A binder for the Sporulation initiation factor Spo0A C-terminal domain-containing protein from Oscillospiraceae faces a chemically mixed site. Aromatic and aliphatic side chains, spread over helices, strands and a loop, lie beside charged groups. The problem is to cover the nonpolar surface without stranding a charge away from water or a partner.

The target sequence is: MDVTCEIEKNRQAEVVLACLGIARRYQGWRYIKTALEWALAGWEPDREVFIRLGVTYRVSAASVKQSVSRALWQARVHRPEELAYMTFYVDGTPNRTRRQLCALCTWLRAFEPVCVGNGVFRWRLRE

The starting antibody Fv is: VH: EVQLVESGGGLVQPGGSLRLSCAASGYTFLYYWMHWVRQAPGKGLEWVGYNVAVSGATNYNEKFKGRFTISSDKSKNTAYLQMNSLRAEDTAVYYCSRRDFFDYRDYWGQGTLVTVSS VL: DIQMTQSPSSLSASVGDRVTITCRASQAIGSRLAWYQQKPGKAPKLLIYSASSLQTGVPSRFSGSGSGTDFTLTISSLQPEDFATYYCQEHYLGILTFGQGTKVEIK

This is the structural model for those sequences.
């Protein structure tokens, strides 16, 4: 008897970050959230994602990449299985940080979170 | 309904190569594992490796690294297992299996026989 | 790497018997264990996932138990269609490791 509730689209990026256990205190939290929101709005993440974030936040692309890498390392330590499937198993590939961020964006474009009670989320393929 | 159909098996001499195909239908091919599993005659199941089409991610049983390559063609909904430098012990039925990441449903093809013999 | 060892390698049983198959992991794997059934000439079929969760459409006479290193598949009352080979399988981050199999034969 599953009772599911829809999660507002403007909250879904934060659901990804929560499922990965990424703390708000990491600067990478904001960068990842922004990229996920762009993806939901129709932007397909590409090789320039760190440059685009750098322009948006008025920091270097290298600084963006480093901050995202640190946040994803937290996810790898605390939520390794969630990170693995939500990034389509790209860990251990060249350009891992960019590929992981783009893969999270692809995940959220393909799957939507639904609440099944008690703060538990389940993923459902979007129509 | 989900369907997986392997093809490309056959008789090959030692040292030869074969490319197996796994044609998928009935689901969104991009977002799930495609595993390859083999079974030698009268023997147990042995994991070969996987590919995830959307990311290009692959992983292999160390036993096969350097000889076997797993890939996919997203436009054809097809996964591939390229086998090189084949040996008699590679004789087996090769299965592809699609597996969900988070609800453990899986689907298997019928298998394709590879025979490596002089 | 994790080794999965099944016991017994084979057994003979009659219809109606209670059958127990064990699987031991070389190190703790939590509940990351599945059980498969395979009939001759057919692909494996998933019976149990997460050590004890029954897959949809699988008869309730099948049950799984255990956690850590020691796991058990039980068939409470063996039916004619249950004569098959059974495999345990550990999975982690996409890597699959199968036990060697247990063949259940007609006595």
């Amino acid at each position: 008897m599953d009772v599911t509730c829809e999660i507002e689209k403007n909250r879904q990026a934060e659901v990804v970050l929560a499922c990965l256990g990424i703390a708000r205190r990491y600067q990478g939290w904001r960068y990842i959230k922004t990229a996920l929101e762009w993806a939901l709005a129709g932007w397909e993440p590409d090789r320039e994602v760190f440059i685009r974030l750098g322009v948006t936040y008025r920091v270097s692309a290298a600084s963006v990449k480093q901050s995202v890498s640190r946040a994803l390392w937290q996810a790898r330590v605390h939520r390794p299985e969630e990170l693995a499937y939500m990034t389509f198993y790209v860990d251990g590939t060249p350009n891992r940080t960019r590929r992981q961020l783009c893969a999270l964006c692809t995940w959220l474009r393909a799957f939507e979170p639904v609440c099944v009670g008690n703060g538990v989320f389940r993923w459902r393929l979007r129509e | 309904e989900v369907q997986l159909v392997e093809s490309g098996g056959g008789l090959v001499q030692p040292g030869g190569s074969l490319r197996l195909s796994c044609a998928a239908s009935g689901y969104t091919f991009l977002y799930y594992w495609m595993h390859w599993v083999r079974q030698a005659p009268g023997k147990g199941l042995e994991w070969v490796g996987y590919n995830v089409a959307v990311s290009g991610a692959t992983n292999y049983n160390e036993k096969f690294k350097g000889r076997f390559t797993i890939s996919s063609d997203k436009s054809k909904n097809t996964a591939y297992l390229q086998m090189n430098s084949l040996r008699a012990e590679d004789t087996a039925v090769y299965y592809c299996s699609r597996r969900d990441f988070f609800d453990y449903r899986d689907y298997w093809g019928q298998g394709t026989l590879v025979t490596v013999s002089s | 790497d994790i080794q999965m060892t099944q016991s017994p390698s084979s057994l003979s049983a009659s219809v109606g018997d209670r059958v127990t198959i064990t699987c031991r992991a070389s190190q703790a794997i939590g509940s990351r264990l599945a059980w498969y059934q395979q009939k001759p000439g057919k692909a494996p079929k998933l019976l149990i996932y997460s050590a004890s969760s029954l897959q949809t459409g699988v008869p309730s006479r099948f049950s799984g138990s255990g956690s850590g290193t020691d796991f058990t598949l039980t068939i409470s009352s063996l039916q004619p269609e249950d004569f098959a080979t059974y495999y345990c399988q550990e999975h982690y981050l996409g890597i699959l490791t199968f036990g060697q199999g247990t063949k259940v034969e007609i006595k």

All structures and binding effects described here are computed, not measured. H: and L: mark the antibody's heavy and light chains, each numbered sequentially, and unprefixed residues belong to the target. Each candidate is made from, and compared with, the reference, meaning the best design so far.

## Candidate 1: H:Tyr31Glu

In CDR-H1, H:Tyr31 lies against Phe88, Ala110, Phe111 and Leu125. With glutamate in its place, the antibody is predicted to bind far worse, and the change is discarded. No reliable bound arrangement emerges. A carboxylate is probably a poor substitute for a ring in such nonpolar surroundings.

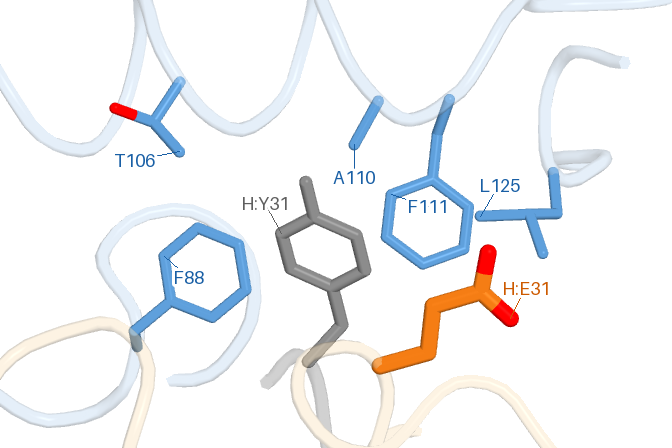
H:Tyr31Glu is overlaid on the reference pose near Phe88, Thr106, Ala110, Phe111 and Leu125, with the old side chain gray, the new one orange and target residues blue. Each close-up shows one of several predicted models, with close polar atoms joined by dashes; the discussion ignores those that don't recur across predictions.

## Candidate 2: L:Gly94Val

This change adds a branched side chain to CDR-L3, where L:Gly94 just grazes Tyr89. Predicted affinity decreases sharply, so glycine stays. The complex cannot be modelled with confidence, but valine may crowd the interface or disfavor a backbone shape that glycine allows.

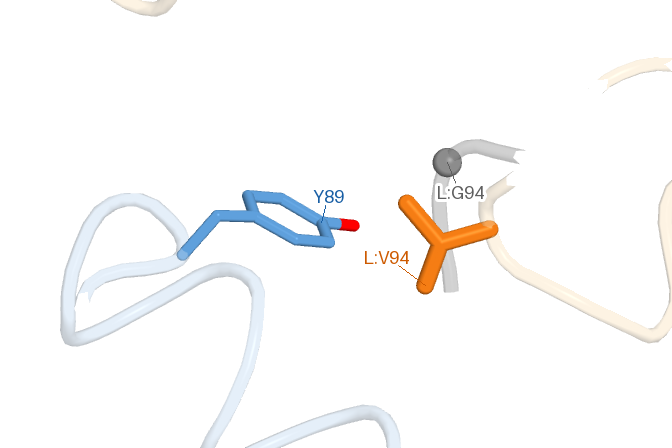
L:Gly94Val is overlaid on the reference pose beside Tyr89.

## Candidate 3: H:Tyr31Asn

Neutral asparagine now replaces the ring that contacts Phe88, Ala110, Phe111 and Leu125. The result is a large predicted loss with no dependable pose, and tyrosine is retained. Charge alone cannot explain both results at H:31; the likelier common cause is removal of a broad packing surface.

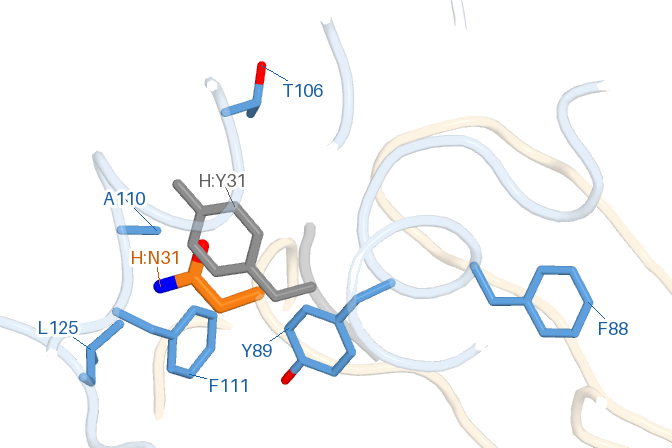
H:Tyr31Asn is shown with Phe88, Tyr89, Thr106, Ala110, Phe111 and Leu125.

## Candidate 4: H:Val52Tyr

H:Val52 in CDR-H2 rests on Phe88. The tyrosine variant is predicted to bind much worse and is set aside. Its placement on the target is uncertain, though a plausible explanation is that the ring overfills a space suited to valine.

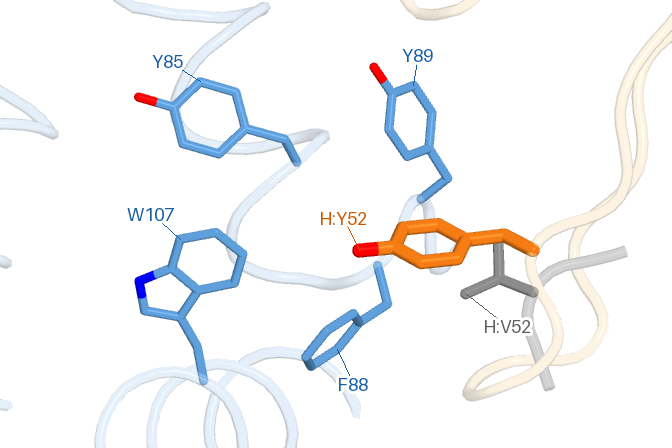
H:Val52Tyr appears with Tyr85, Phe88, Tyr89 and Trp107.

## Candidate 5: H:Phe102Leu

Leucine replaces a CDR-H3 ring that meets Trp107 and Phe111. Predicted affinity is essentially unchanged, and the reference stands. Leucine reaches both partners, although neighboring H:Phe101 loses touch with Phe88 and Tyr89. A sizable aliphatic group seems able to stand in for the ring in this design.

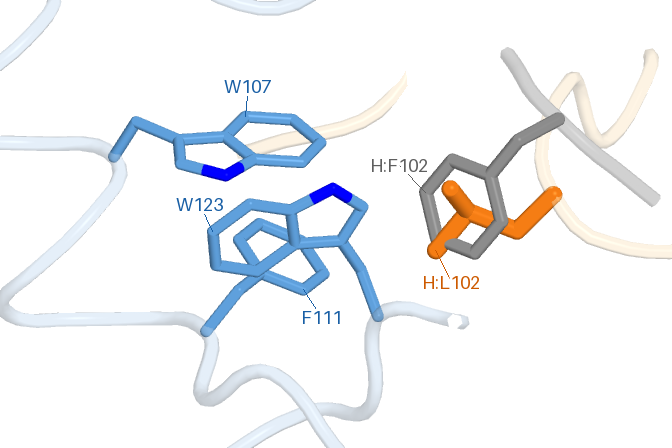
H:Phe102Leu is shown with Trp107, Phe111 and Trp123.

## Candidate 6: H:Tyr50Asn

In CDR-H2, H:Tyr50 leans against Tyr89. Shortening it to asparagine brings a predicted gain, and this candidate becomes the reference.

Asparagine makes no persistent target contact. Elsewhere, H:Trp33 gains packing with Tyr85 and Phe88, and H:Thr28 reaches Leu125, while H:Ser55 loses its packing with Phe88 and H:Phe101 leaves Phe88 and Tyr89. The benefit may be indirect, with the smaller residue letting nearby rings settle differently.

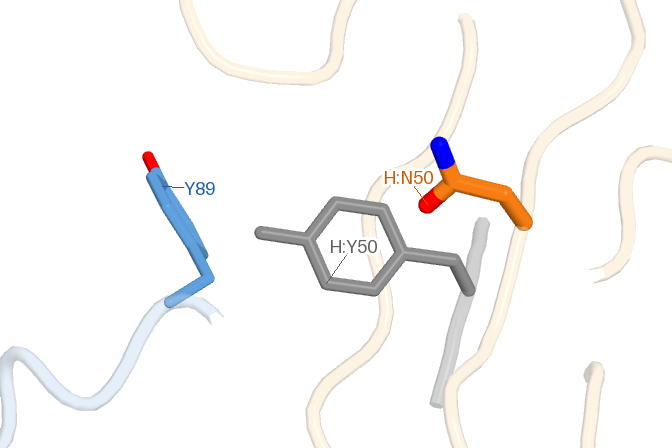
H:Tyr50Asn is drawn with Tyr89.

## Candidate 7: L:Tyr92Arg

In the current reference, L:Tyr92 of CDR-L3 only brushes Glu81. Predicted affinity increases with arginine, which is carried forward alongside H:Asn50. The new side chain packs against Glu81. Its reach and positive charge probably suit this acidic part of the site, although no salt bridge is evident.

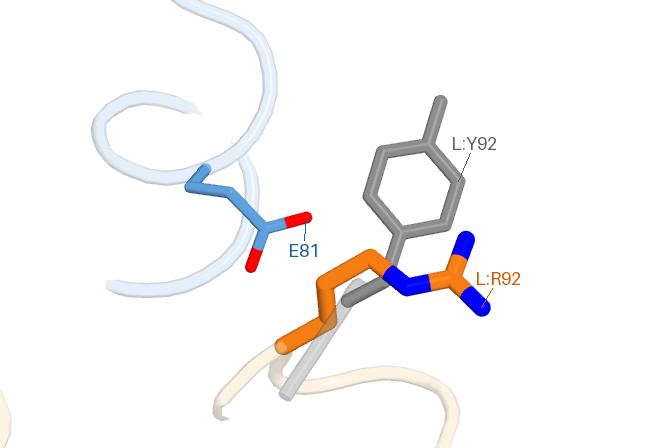
L:Tyr92Arg is shown beside Glu81.

## Candidate 8: H:Asn50Tyr

With L:Arg92 present, this change restores tyrosine where asparagine has no lasting target contact. The candidate is predicted to bind about equally well, so asparagine remains. Tyrosine recovers its contact with Tyr89 while H:Trp33 loses Phe88, perhaps an even trade. The earlier advantage of asparagine thus appears to depend on the surrounding sequence.

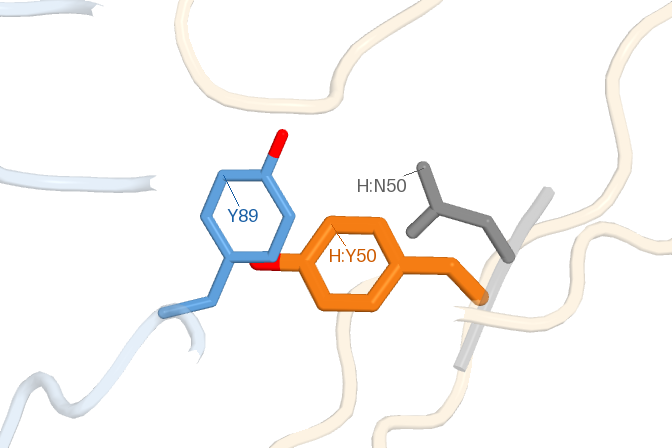
H:Asn50Tyr is drawn with Tyr89.

## Candidate 9: H:Phe102Val

H:Phe102 now sits among Glu82, Tyr85, Met86, Trp107 and Trp123. Changing it to valine gives a predicted loss, and phenylalanine is kept. Valine touches Trp107, Phe111 and Trp123, while H:Phe101 loses Glu81 and Glu82 and H:Tyr31 loses Leu125. Since leucine is tolerated in the starting design, inadequate reach or a different branching pattern may matter more than lost aromaticity.

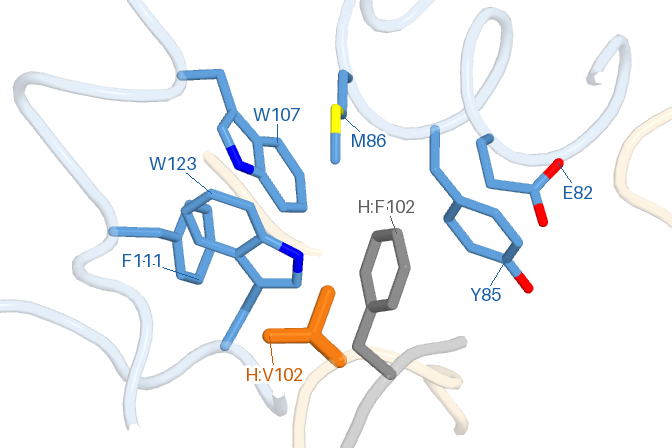
H:Phe102Val appears with Glu82, Tyr85, Met86, Trp107, Phe111 and Trp123.

## Candidate 10: H:Asp100Met

H:Asp100 in CDR-H3 makes only glancing contact with Tyr85. The methionine variant is predicted to bind worse and is dropped. Methionine finds no stable target partner. H:Phe102 gains Phe111, but H:Trp33 loses Phe88 and H:Phe101 loses Glu81 and Glu82. Aspartate may therefore help hold the loop in shape.

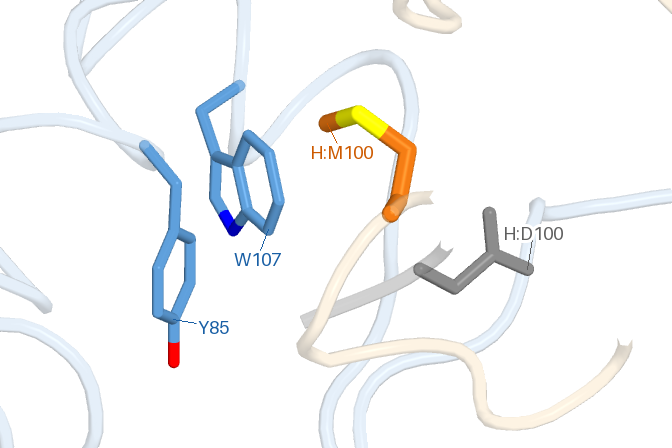
H:Asp100Met is shown with Tyr85 and Trp107.

## Candidate 11: H:Val54Ala

This change trims a CDR-H2 side chain that presses on Phe88. Predicted affinity decreases, so valine stays. Alanine still touches Phe88, but with two fewer carbons it presumably buries less of the ring.

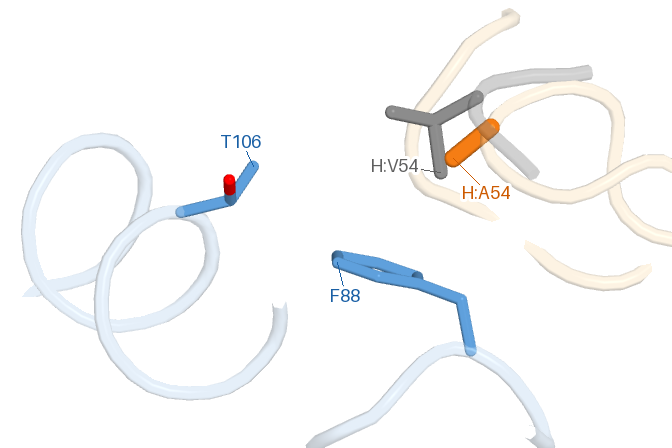
H:Val54Ala is drawn with Phe88 and Thr106.

## Candidate 12: H:Tyr104Leu

H:Tyr104 of CDR-H3 has no consistent contact with the target. Substituting leucine produces a predicted loss and is not adopted. Leucine has no such contact either, so the interface contacts leave this result unexplained.

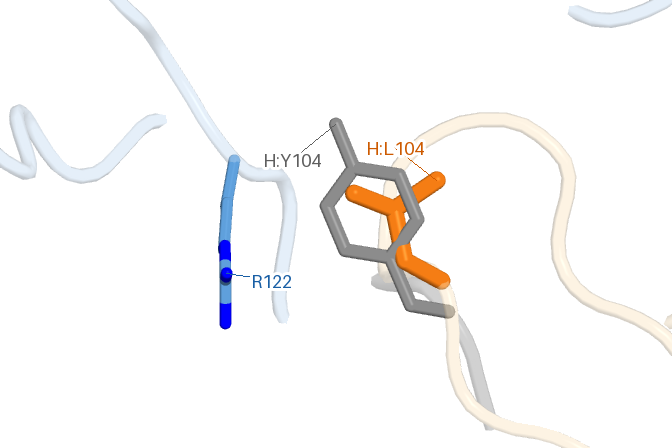
H:Tyr104Leu is shown with Arg122.

## Candidate 13: H:Arg99Tyr

At the start of CDR-H3, H:Arg99 makes no sustained target contact. With tyrosine here, the antibody is predicted to bind better and becomes the reference. The ring merely skims Tyr85, which hardly explains the result. Better support for the loop or removal of a poorly placed charge may contribute.

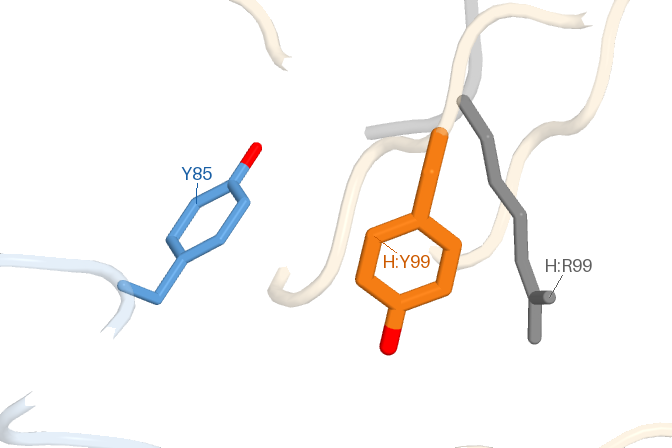
H:Arg99Tyr appears beside Tyr85.

## Candidate 14: H:Ser55Asp

H:Ser55 in CDR-H2 hydrogen-bonds to the backbone of Phe88 and, in this reference, also packs against that residue. Aspartate causes a large predicted loss, and serine is retained.

The carboxylate forms a salt bridge with the target's Arg99, and H:Asp100 gains a hydrogen bond to Tyr85. However, both of serine's interactions disappear, as does the packing of H:Ala57 on Tyr89, H:Asn59 on Val90 and L:Arg92 on Glu81. The new polar pairs apparently cannot repay the disrupted fit.

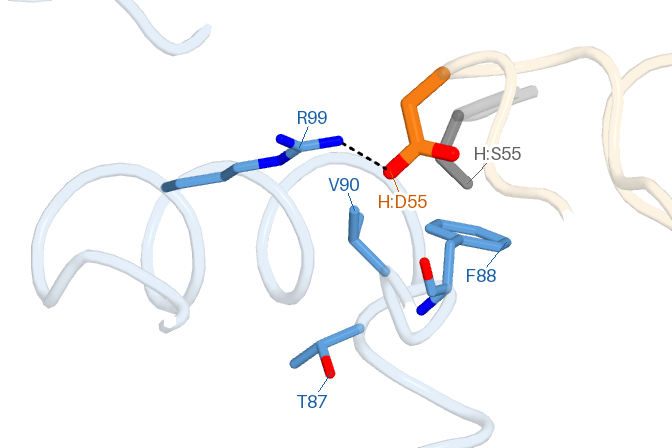
H:Ser55Asp is shown with the target's Thr87, Phe88, Val90 and Arg99.

## The resulting design

The best design combines H:Tyr50Asn + H:Arg99Tyr + L:Tyr92Arg and is predicted to bind far better than the starting antibody, with a confidently modelled interface.

Its sequence is: VH: EVQLVESGGGLVQPGGSLRLSCAASGYTFLYYWMHWVRQAPGKGLEWVGNNVAVSGATNYNEKFKGRFTISSDKSKNTAYLQMNSLRAEDTAVYYCSRYDFFDYRDYWGQGTLVTVSS VL: DIQMTQSPSSLSASVGDRVTITCRASQAIGSRLAWYQQKPGKAPKLLIYSASSLQTGVPSRFSGSGSGTDFTLTISSLQPEDFATYYCQEHRLGILTFGQGTKVEIK

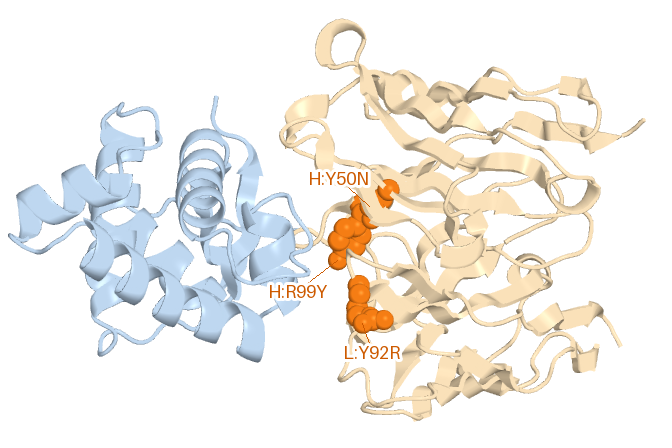
The final complex shows the target in pale blue and the binder in pale orange, with side chains that differ from the start as orange spheres.

## What the target asks of a binder

The predictions favor closely fitted nonpolar cover for the target's aromatic residues. H:Tyr31 spans Phe88, Ala110, Phe111 and Leu125, while H:Trp33 meets Tyr85, Phe88 and Tyr89. H:Phe101 lies along Glu81, Glu82 and Tyr85, and H:102 calls for a large hydrophobic group near Trp107 and Trp123. Around Phe88, smaller residues are favored: valines at H:52 and H:54, and serine at H:55 for its hydrogen bond to the target backbone.

Near Glu81, arginine is preferred to tyrosine at L:92, while L:Leu93 supplies a backbone hydrogen bond and covers Ala84, Tyr85 and Val90. Positions with little direct contact also count. The predictions favor H:Tyr99, H:Asp100, H:Tyr104 and L:Gly94, whereas H:50 accepts asparagine or tyrosine once L:Arg92 is present.

To preserve predicted affinity, avoid smaller polar residues at H:31, added bulk at H:52 or L:94, trimming H:54 to alanine or H:102 to valine, and trading the hydrogen bond of H:Ser55 for an aspartate salt bridge.